Interviewer: What surface does this antibody Fv cover on its target, a PqqD family protein from Bacillales?

The target is: MARHVQKSSYESTHLDNEWIILNTDDYTVTKLNDIGGFCWSLLEAEQTLESLTQAVGREYLETKVSEREIQEFLSQLMECGLVKYAV

The starting antibody is: VH: EVQLVQSGAEVKKPGASVKVSCKASGYTFTKALIHWVRQAPGQGLEWIGGIILSNGKTKYRQKFQGRVTMTADTSTSTVYMELSSLRSEDTAVYYCARIQLTLTDDGRLELKEVWGQGTLVTVSS VL: DVQVTQSPSSLSASVGDRVTITCRSSQSSPLLKRGNFLSWYLHKPGKAPQLLIYEASTRASGVPDRFSGSGSGTDFTLTISSLQPEDFATYYCMQLLLGQNTFGQGTKVEIK

Predicted structure:
């Protein structure tokens, strides 16, 4: 199973339930909502798609966010240079 | 406080290359992201690509991949855009611009936005 | 490449009219807020583009309050509440996404 983790080249702030992440390699900005920020914070450690999906389901019992949407989110963060595969 | 000063107008033949410069005046930027945008006669604005001054990292619009090269000289605070294999449809005014969201110390976004004066490139046979 | 669709392509208006221009961007993930990086520019021939609105609704410094931006997600609007003679220009929305600036096709606002 693929494991994902944050890259270390960022600055972030969390205000008013909004996450703002600056990629310090290319100066792009990414905004995350509450669930996105939750996933992002978990990615300080290695995570699989399955572990993230389970964590979201436990934390947000009424959510409609699917495993597929979390997979797409991971792909988007990798495209933004914020997430990498763990060794 | 930065001004972007571009090189002068160019006239080129089809198949040639053009290299346009963009100098940040006032002081050296170490964290600047510089974009290149063009407007052909009668057309809209078109993003070409961008470069980070301090490390030379680039991103190009797919349409220009393989024909555009952007470089930076940090000692002179100057970026360059070279467009090769010129065609008549490359006739345009080319702008460099800093368009960059940054985080302030209090965690809010601030837009850094400044444009060069534009450089007319004419491609004619 | 990211695509941004702007409408109308042109309109005719008189001084004092209320003008509305719309822009649609691609839908992002439910965990990302990509549409919030939408800006509006004014452009006149022979001049560099002028920023009016950034982050969908924030007026740039020195921009008159007759200009307002609204919208979120995929649908965005620039409104000019009372058109002035200097407002006849071409207007562009622009989305900053993945380090790319993507301009809409433009809306030419012409005198009626």
């Amino acid at each position: 199973m693929a494991r994902h983790v944050q890259k270390s080249s960022y600055e972030s702030t969390h205000l008013d339930n909004e996450w703002i992440i600056l990629n310090t390699d290319d100066y792009t900005v990414t905004k995350l909502n509450d669930i996105g920020g939750f996933c992002w914070s978990l990615l300080e450690a290695e995570q699989t798609l399955e572990s993230l999906t389970q964590a979201v389901g436990r934390e947000y019992l009424e959510t409609k966010v699917s495993e597929r949407e979390i997979q797409e989110f991971l792909s988007q963060l990798m495209e933004c240079g914020l997430v990498k595969y763990a060794v | 406080e930065v001004q972007l000063v571009q090189s002068g107008a160019e006239v080129k033949k089809p198949g040639a290359s053009v290299k346009v410069s963009c100098k940040a005046s006032g002081y050296t930027f170490t964290k600047a992201l510089i974009h290149w945008v063009r407007q052909a006669p009668g057309q809209g604005l078109e993003w070409i690509g961008g470069i980070i001054l301090s490390n030379g990292k680039t991103k190009y619009r797919q349409k220009f991949q393989g024909r555009v090269t952007m470089t930076a000289d940090t000692s002179t605070s100057t970026v360059y855009m070279e467009l090769s294999s010129l065609r008549s449809e490359d006739t345009a005014v080319y702008y460099c611009a800093r368009i960059q969201l940054t985080l302030t110390d209090d965690g809010r976004l601030e837009l850094k936005e400044v444009w060069g004066q534009g450089t007319l490139v004419t491609v004619s046979s | 490449d990211v695509q941004v669709t702007q409408s109308p392509s042109s309109l005719s208006a008189s001084v004092g009219d209320r003008v509305t221009i719309t822009c649609r961007s691609s839908q992002s993930s439910p965990l990302l807020k990509r549409g919030n990086f939408l800006s509006w520019y004014l452009h006149k021939p022979g001049k560099a583009p002028q920023l009016l609105i950034y982050e969908a609704s924030t007026r740039a410094s020195g921009v008159p309050d007759r200009f307002s931006g609204s919208g979120s997600g995929t649908d965005f609007t620039l409104t000019i509440s009372s058109l002035q003679p200097e407002d006849f220009a071409t207007y562009y929305c622009m989305q900053l996404l993945l380090g790319q600036n993507t301009f809409g096709q433009g809306t030419k606002v012409e005198i009626k």

Designer: It covers several strands, their adjoining loops and the helices beside them. All binding outcomes here are predictions, drawn from complexes that are themselves modeled. Antibody residues are marked heavy or light, and unmarked residues are the target's. Numbering runs sequentially along each chain.

Interviewer: What happens with heavy K31Y and light R34A?

Designer: There is a predicted loss. The tyrosine in CDR-H1 lies against Y27 as the lysine does, while the alanine in CDR-L1 gives up Q76. Neither can be blamed alone, and the start remains the parent sequence.

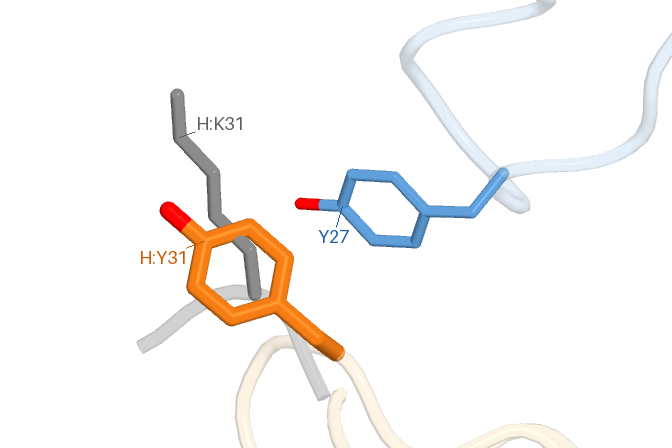
Heavy K31Y beside target Y27, with the old side chain gray, the new one orange and the target blue. Dashes in these pictures mark polar contacts in a single prediction; the text goes by what most predictions agree on, which may be fewer bonds.

Interviewer: And heavy L103K and G107Q with light L31D and G99I?

Designer: The calculation strongly disfavors this design and finds no reliable binding mode. In the parent, light L31 sits among I35, G36, V65 and F73, and heavy L103 meets E11, I20 and L22. Charges probably suit these largely nonpolar patches poorly.

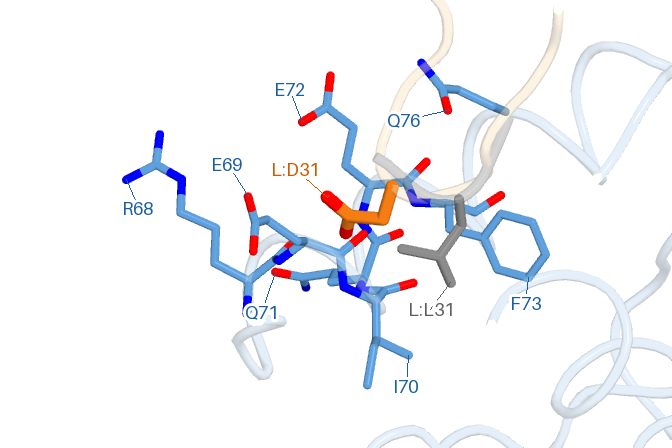
Light L31D overlaid on the parent's pose, near target E69, I70 and F73.

Interviewer: How about heavy I52V with light L31F, K33D and N36A?

Designer: A predicted gain makes this the parent sequence. Light F31 keeps the backbone hydrogen bond to N33, and its larger ring also reaches E69 and I70. Light D33 adds a salt bridge to K31, though it lies near the acidic E18. Heavy V52 and light A36 keep their partners. The ring and charge pair plausibly help, but neither is isolated.

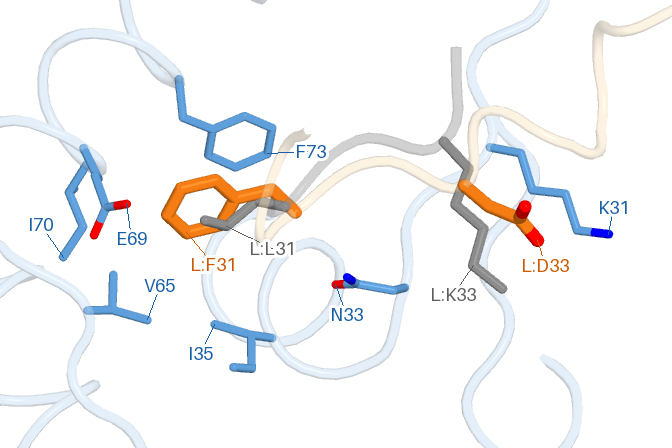
Light L31F and K33D with target K31, N33, I35, I70 and F73.

Interviewer: What of heavy L33W, N55D and L109V with light F31A?

Designer: The predicted effect is strongly negative, leaving the complex uncertain. Alanine removes the ring from between the helices, and heavy N55D puts an acid where the parent bonds to the backbone of D25, itself acidic. Either could contribute.

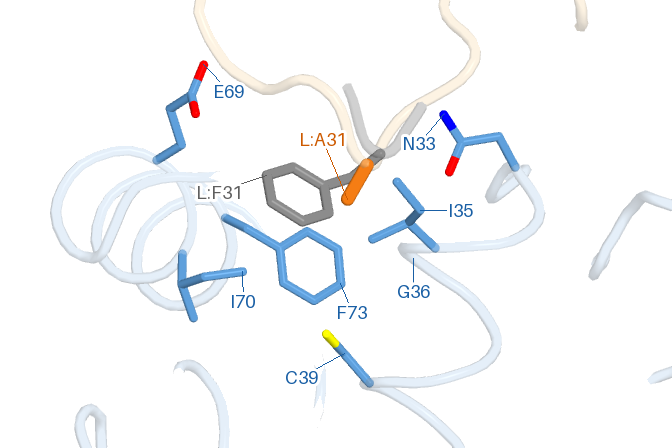
Light F31A among target I35, G36, I70 and F73.

Interviewer: And heavy Q100E, L103I and D106E with light L98Y?

Designer: The prediction is essentially unchanged, so the parent stays. Heavy I103 in CDR-H3 keeps T13 and I20 and adds E11 and S12, but heavy L109 loses I20. Light Y98 meets Q76 and C80, as leucine does.

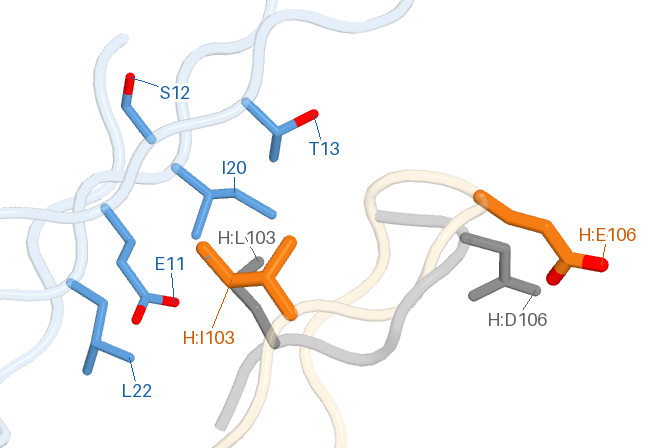
Heavy L103I and D106E with target E11, S12, T13 and I20.

Interviewer: What comes of heavy T30D, S54F and N55Y with light F37R?

Designer: A large predicted loss, with no dependable placement. The substitutions replace both the asparagine that bonds to D25 and the ring lying along V29, T30 and K31. Arginine might be repelled by K31, though the cause is unresolved.

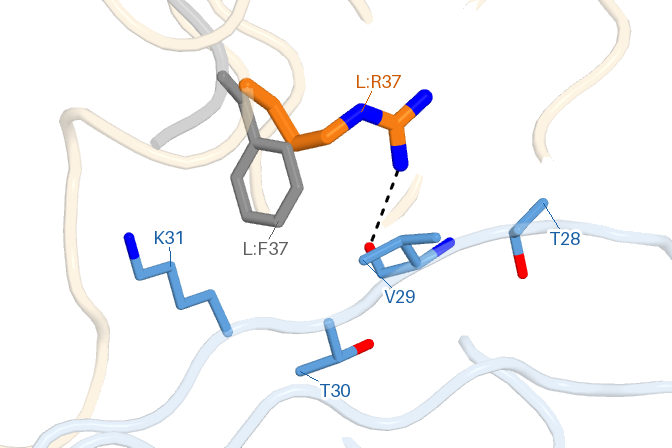
Light F37R beside target V29, T30 and K31.

Interviewer: How do heavy S54V and light Q100R fare?

Designer: They are computed to be neutral and are not kept. Heavy V54 only grazes Y27, like serine. Light R100 in CDR-L3 forms a salt bridge with E79, but such pairs can cost as much in lost hydration as they return.

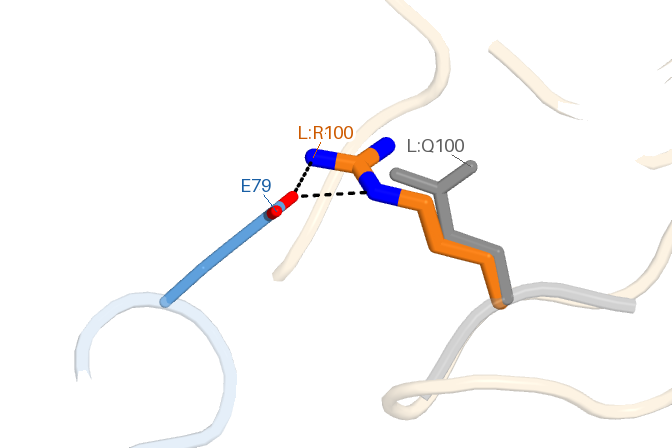
Light Q100R and target E79.

Interviewer: And heavy S54M with heavy L101V?

Designer: That pair is computed to be unfavorable. Methionine still only skims Y27, while the shorter valine meets L22 instead of V29. Salt bridges from heavy K57 to D25 and light D33 to K31 also disappear, which may explain the cost.

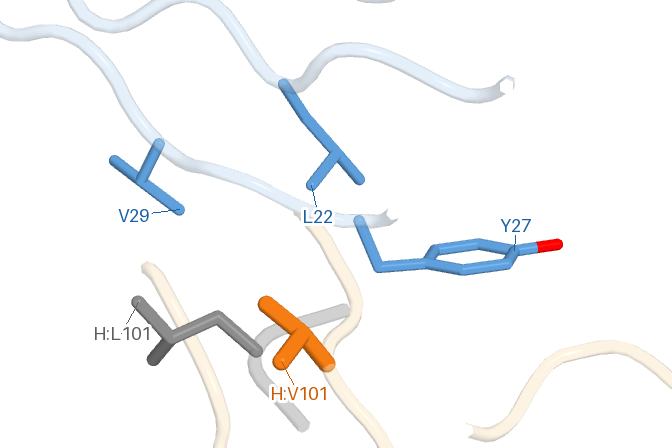
Heavy L101V near target L22, Y27 and V29, with the parent overlaid on the new pose.

Interviewer: What about heavy K31D and light L32I?

Designer: The calculation favors them, and both enter the parent sequence. Heavy D31 stays against Y27 and adds a hydrogen bond to it. Light I32 settles onto F73, which leucine only brushes. Either could account for the result.

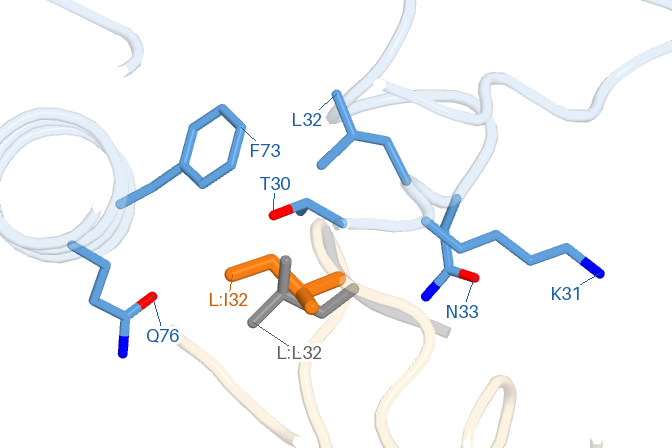
Light L32I near target L32, F73 and Q76.

Interviewer: And heavy L103K with light L98K?

Designer: The predicted loss is large, and no convincing complex emerges. The parent's heavy L103 rests on S12, T13 and I20, and its light L98 on Q76. Both designs with heavy L103K fare badly, suggesting that charge near I20 is costly, although other substitutions accompany it.

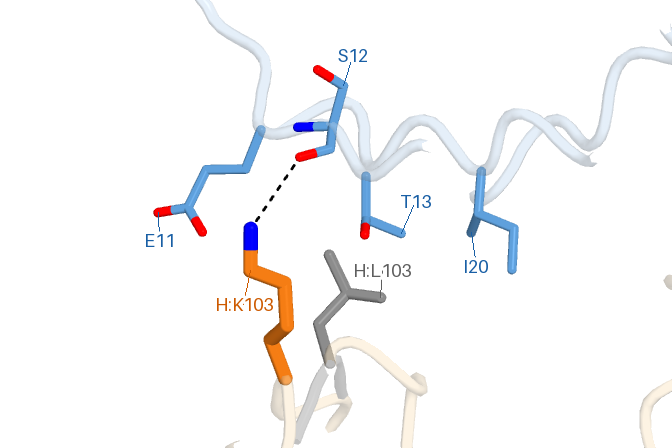
Heavy L103K with target E11, S12, T13 and I20.

Interviewer: What follows from heavy S54K with light P30L, A36L and G99R?

Designer: They are strongly disfavored by the calculation. Yet heavy K54 hydrogen bonds to Y27, the light L30 backbone bonds to N33, light L36 keeps K31, and light R99 forms a salt bridge with D26. The contacts do not explain this outcome.

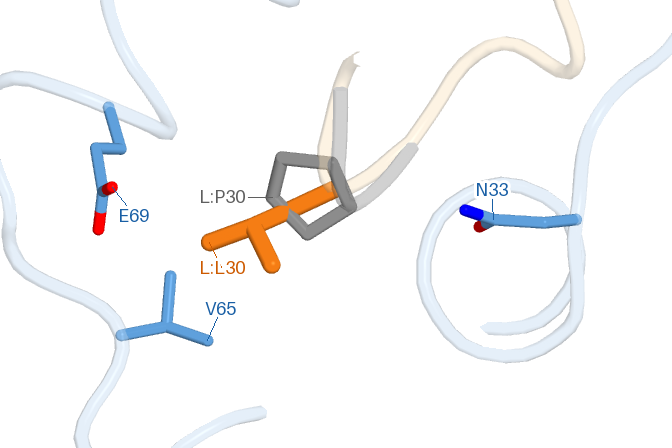
Light P30L near target N33, V65 and E69.

Interviewer: And heavy D31W and L109M with light P30T and I32N?

Designer: This design is computed to be very unfavorable. Heavy W31 loses the hydrogen bond to Y27, heavy M109 largely withdraws from I20 and V29, and light N32 trades F73 for L32. The light D33 salt bridge also goes. New backbone hydrogen bonds, including light T30 to N33, apparently cannot compensate.

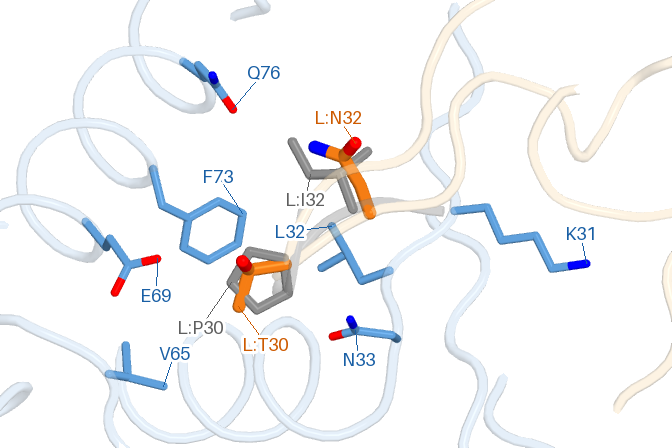
Light I32N and P30T with target L32, N33, E69 and F73.

Interviewer: How about heavy F29S and D106E with light R34I and F37N?

Designer: The predicted effect is positive, and this becomes the parent sequence. Light N37 exchanges the ring's packing for a hydrogen bond to the V29 backbone, so a neutral amide seems to suit that strand. The other substitutions have little or no target contact, though indirect effects remain possible.

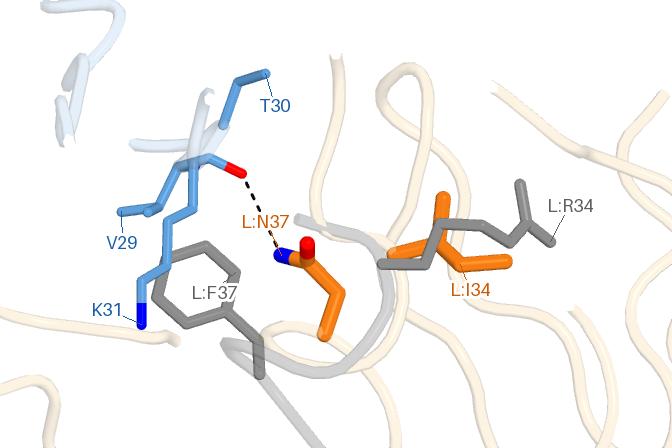
Light F37N and R34I with target V29, T30 and K31.

Interviewer: What of heavy D31Y and L103P with light F31H and G99A?

Designer: They bring a large predicted loss and no trustworthy geometry. Histidine is more polar than the phenylalanine among I35, I70 and F73, and proline may distort CDR-H3 where leucine covers T13 and I20.

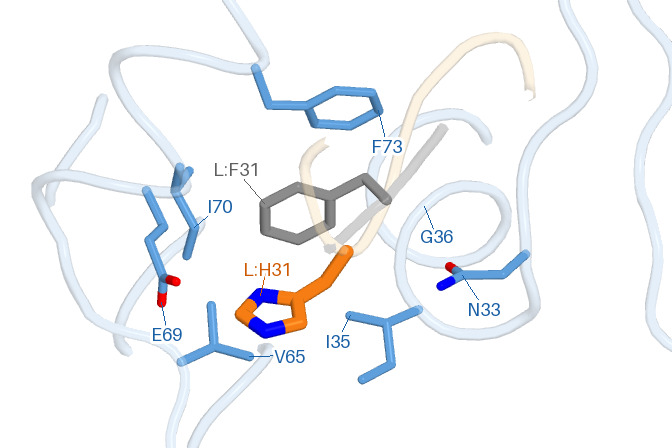
Light F31H overlaid on the parent's pose, among target I35, V65, I70 and F73.

Interviewer: And heavy L33A, K57R and L101F with light L98Y?

Designer: The predicted effect is strongly negative. The antibody shifts, heavy R57 in CDR-H2 lacks the lysine's salt bridge to D25, and heavy L103 leaves I20. Heavy F101 still meets V29, and light Y98 gains a hydrogen bond to Q76, but the disruption seems to outweigh that.

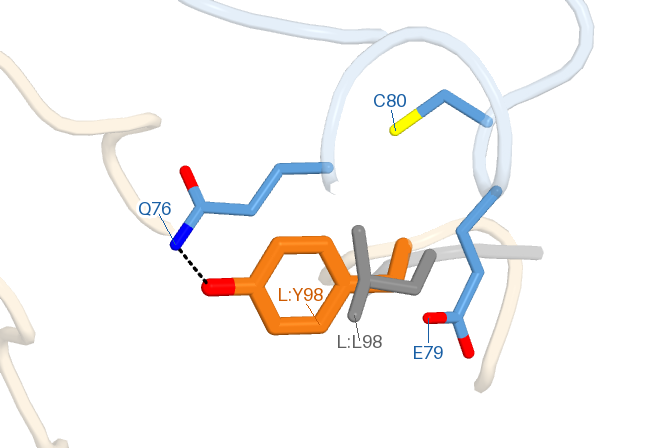
Light L98Y with target Q76, E79 and C80.

Interviewer: What happens with light I34F and L98Y?

Designer: The pair is computed to be favorable and is kept. Light Y98 lies against E79 and C80, where leucine meets Q76 and E79, and light F34 now brushes Q76. Light D33 also no longer sits near E18. Since light L98Y appears in neutral and unfavorable designs too, it cannot take sole credit.

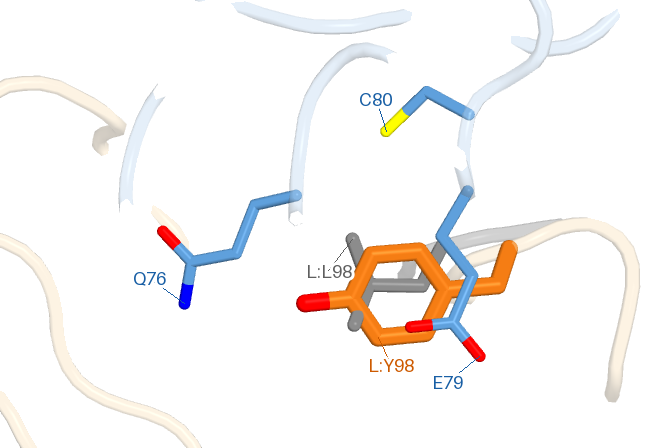
Light L98Y beside target Q76, E79 and C80.

Interviewer: Which design is best overall?

Designer: That one, with a large predicted gain over the start and a confidently modeled interface. It carries heavy F29S, K31D, I52V and D106E, and light L31F, L32I, K33D, R34F, N36A, F37N and L98Y.

Its sequence is: VH: EVQLVQSGAEVKKPGASVKVSCKASGYTSTDALIHWVRQAPGQGLEWIGGIVLSNGKTKYRQKFQGRVTMTADTSTSTVYMELSSLRSEDTAVYYCARIQLTLTDEGRLELKEVWGQGTLVTVSS VL: DVQVTQSPSSLSASVGDRVTITCRSSQSSPFIDFGANLSWYLHKPGKAPQLLIYEASTRASGVPDRFSGSGSGTDFTLTISSLQPEDFATYYCMQLLYGQNTFGQGTKVEIK

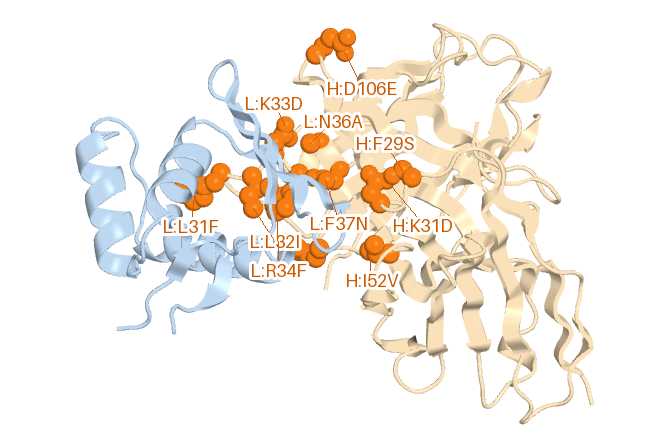
The final complex, with the target pale blue, the antibody pale orange and side chains that differ from the start as orange spheres.

Interviewer: So what does this target want from a binder?

Designer: The predictions favor a CDR-L1 that pairs its backbone with K31 and N33 and presents nonpolar side chains, light F31 and I32, to the helical patch around F73. Nearby, they favor acids facing K31, light D33 and E55, and an amide, light N37, at the V29 backbone. Light Y98 covers E79 and C80.

On the heavy chain, the favored design keeps aliphatic L101, L103 and L109 over target I20 and V29. Heavy D31 and V52 meet Y27, while heavy N55 and K57 offer D25 a hydrogen bond and a positive charge.

Because the substitutions come in groups, the warnings are inferences. The predictions favor avoiding small or polar residues at light 31, lysine or proline at heavy 103, and new polar contacts that come at the expense of existing packing.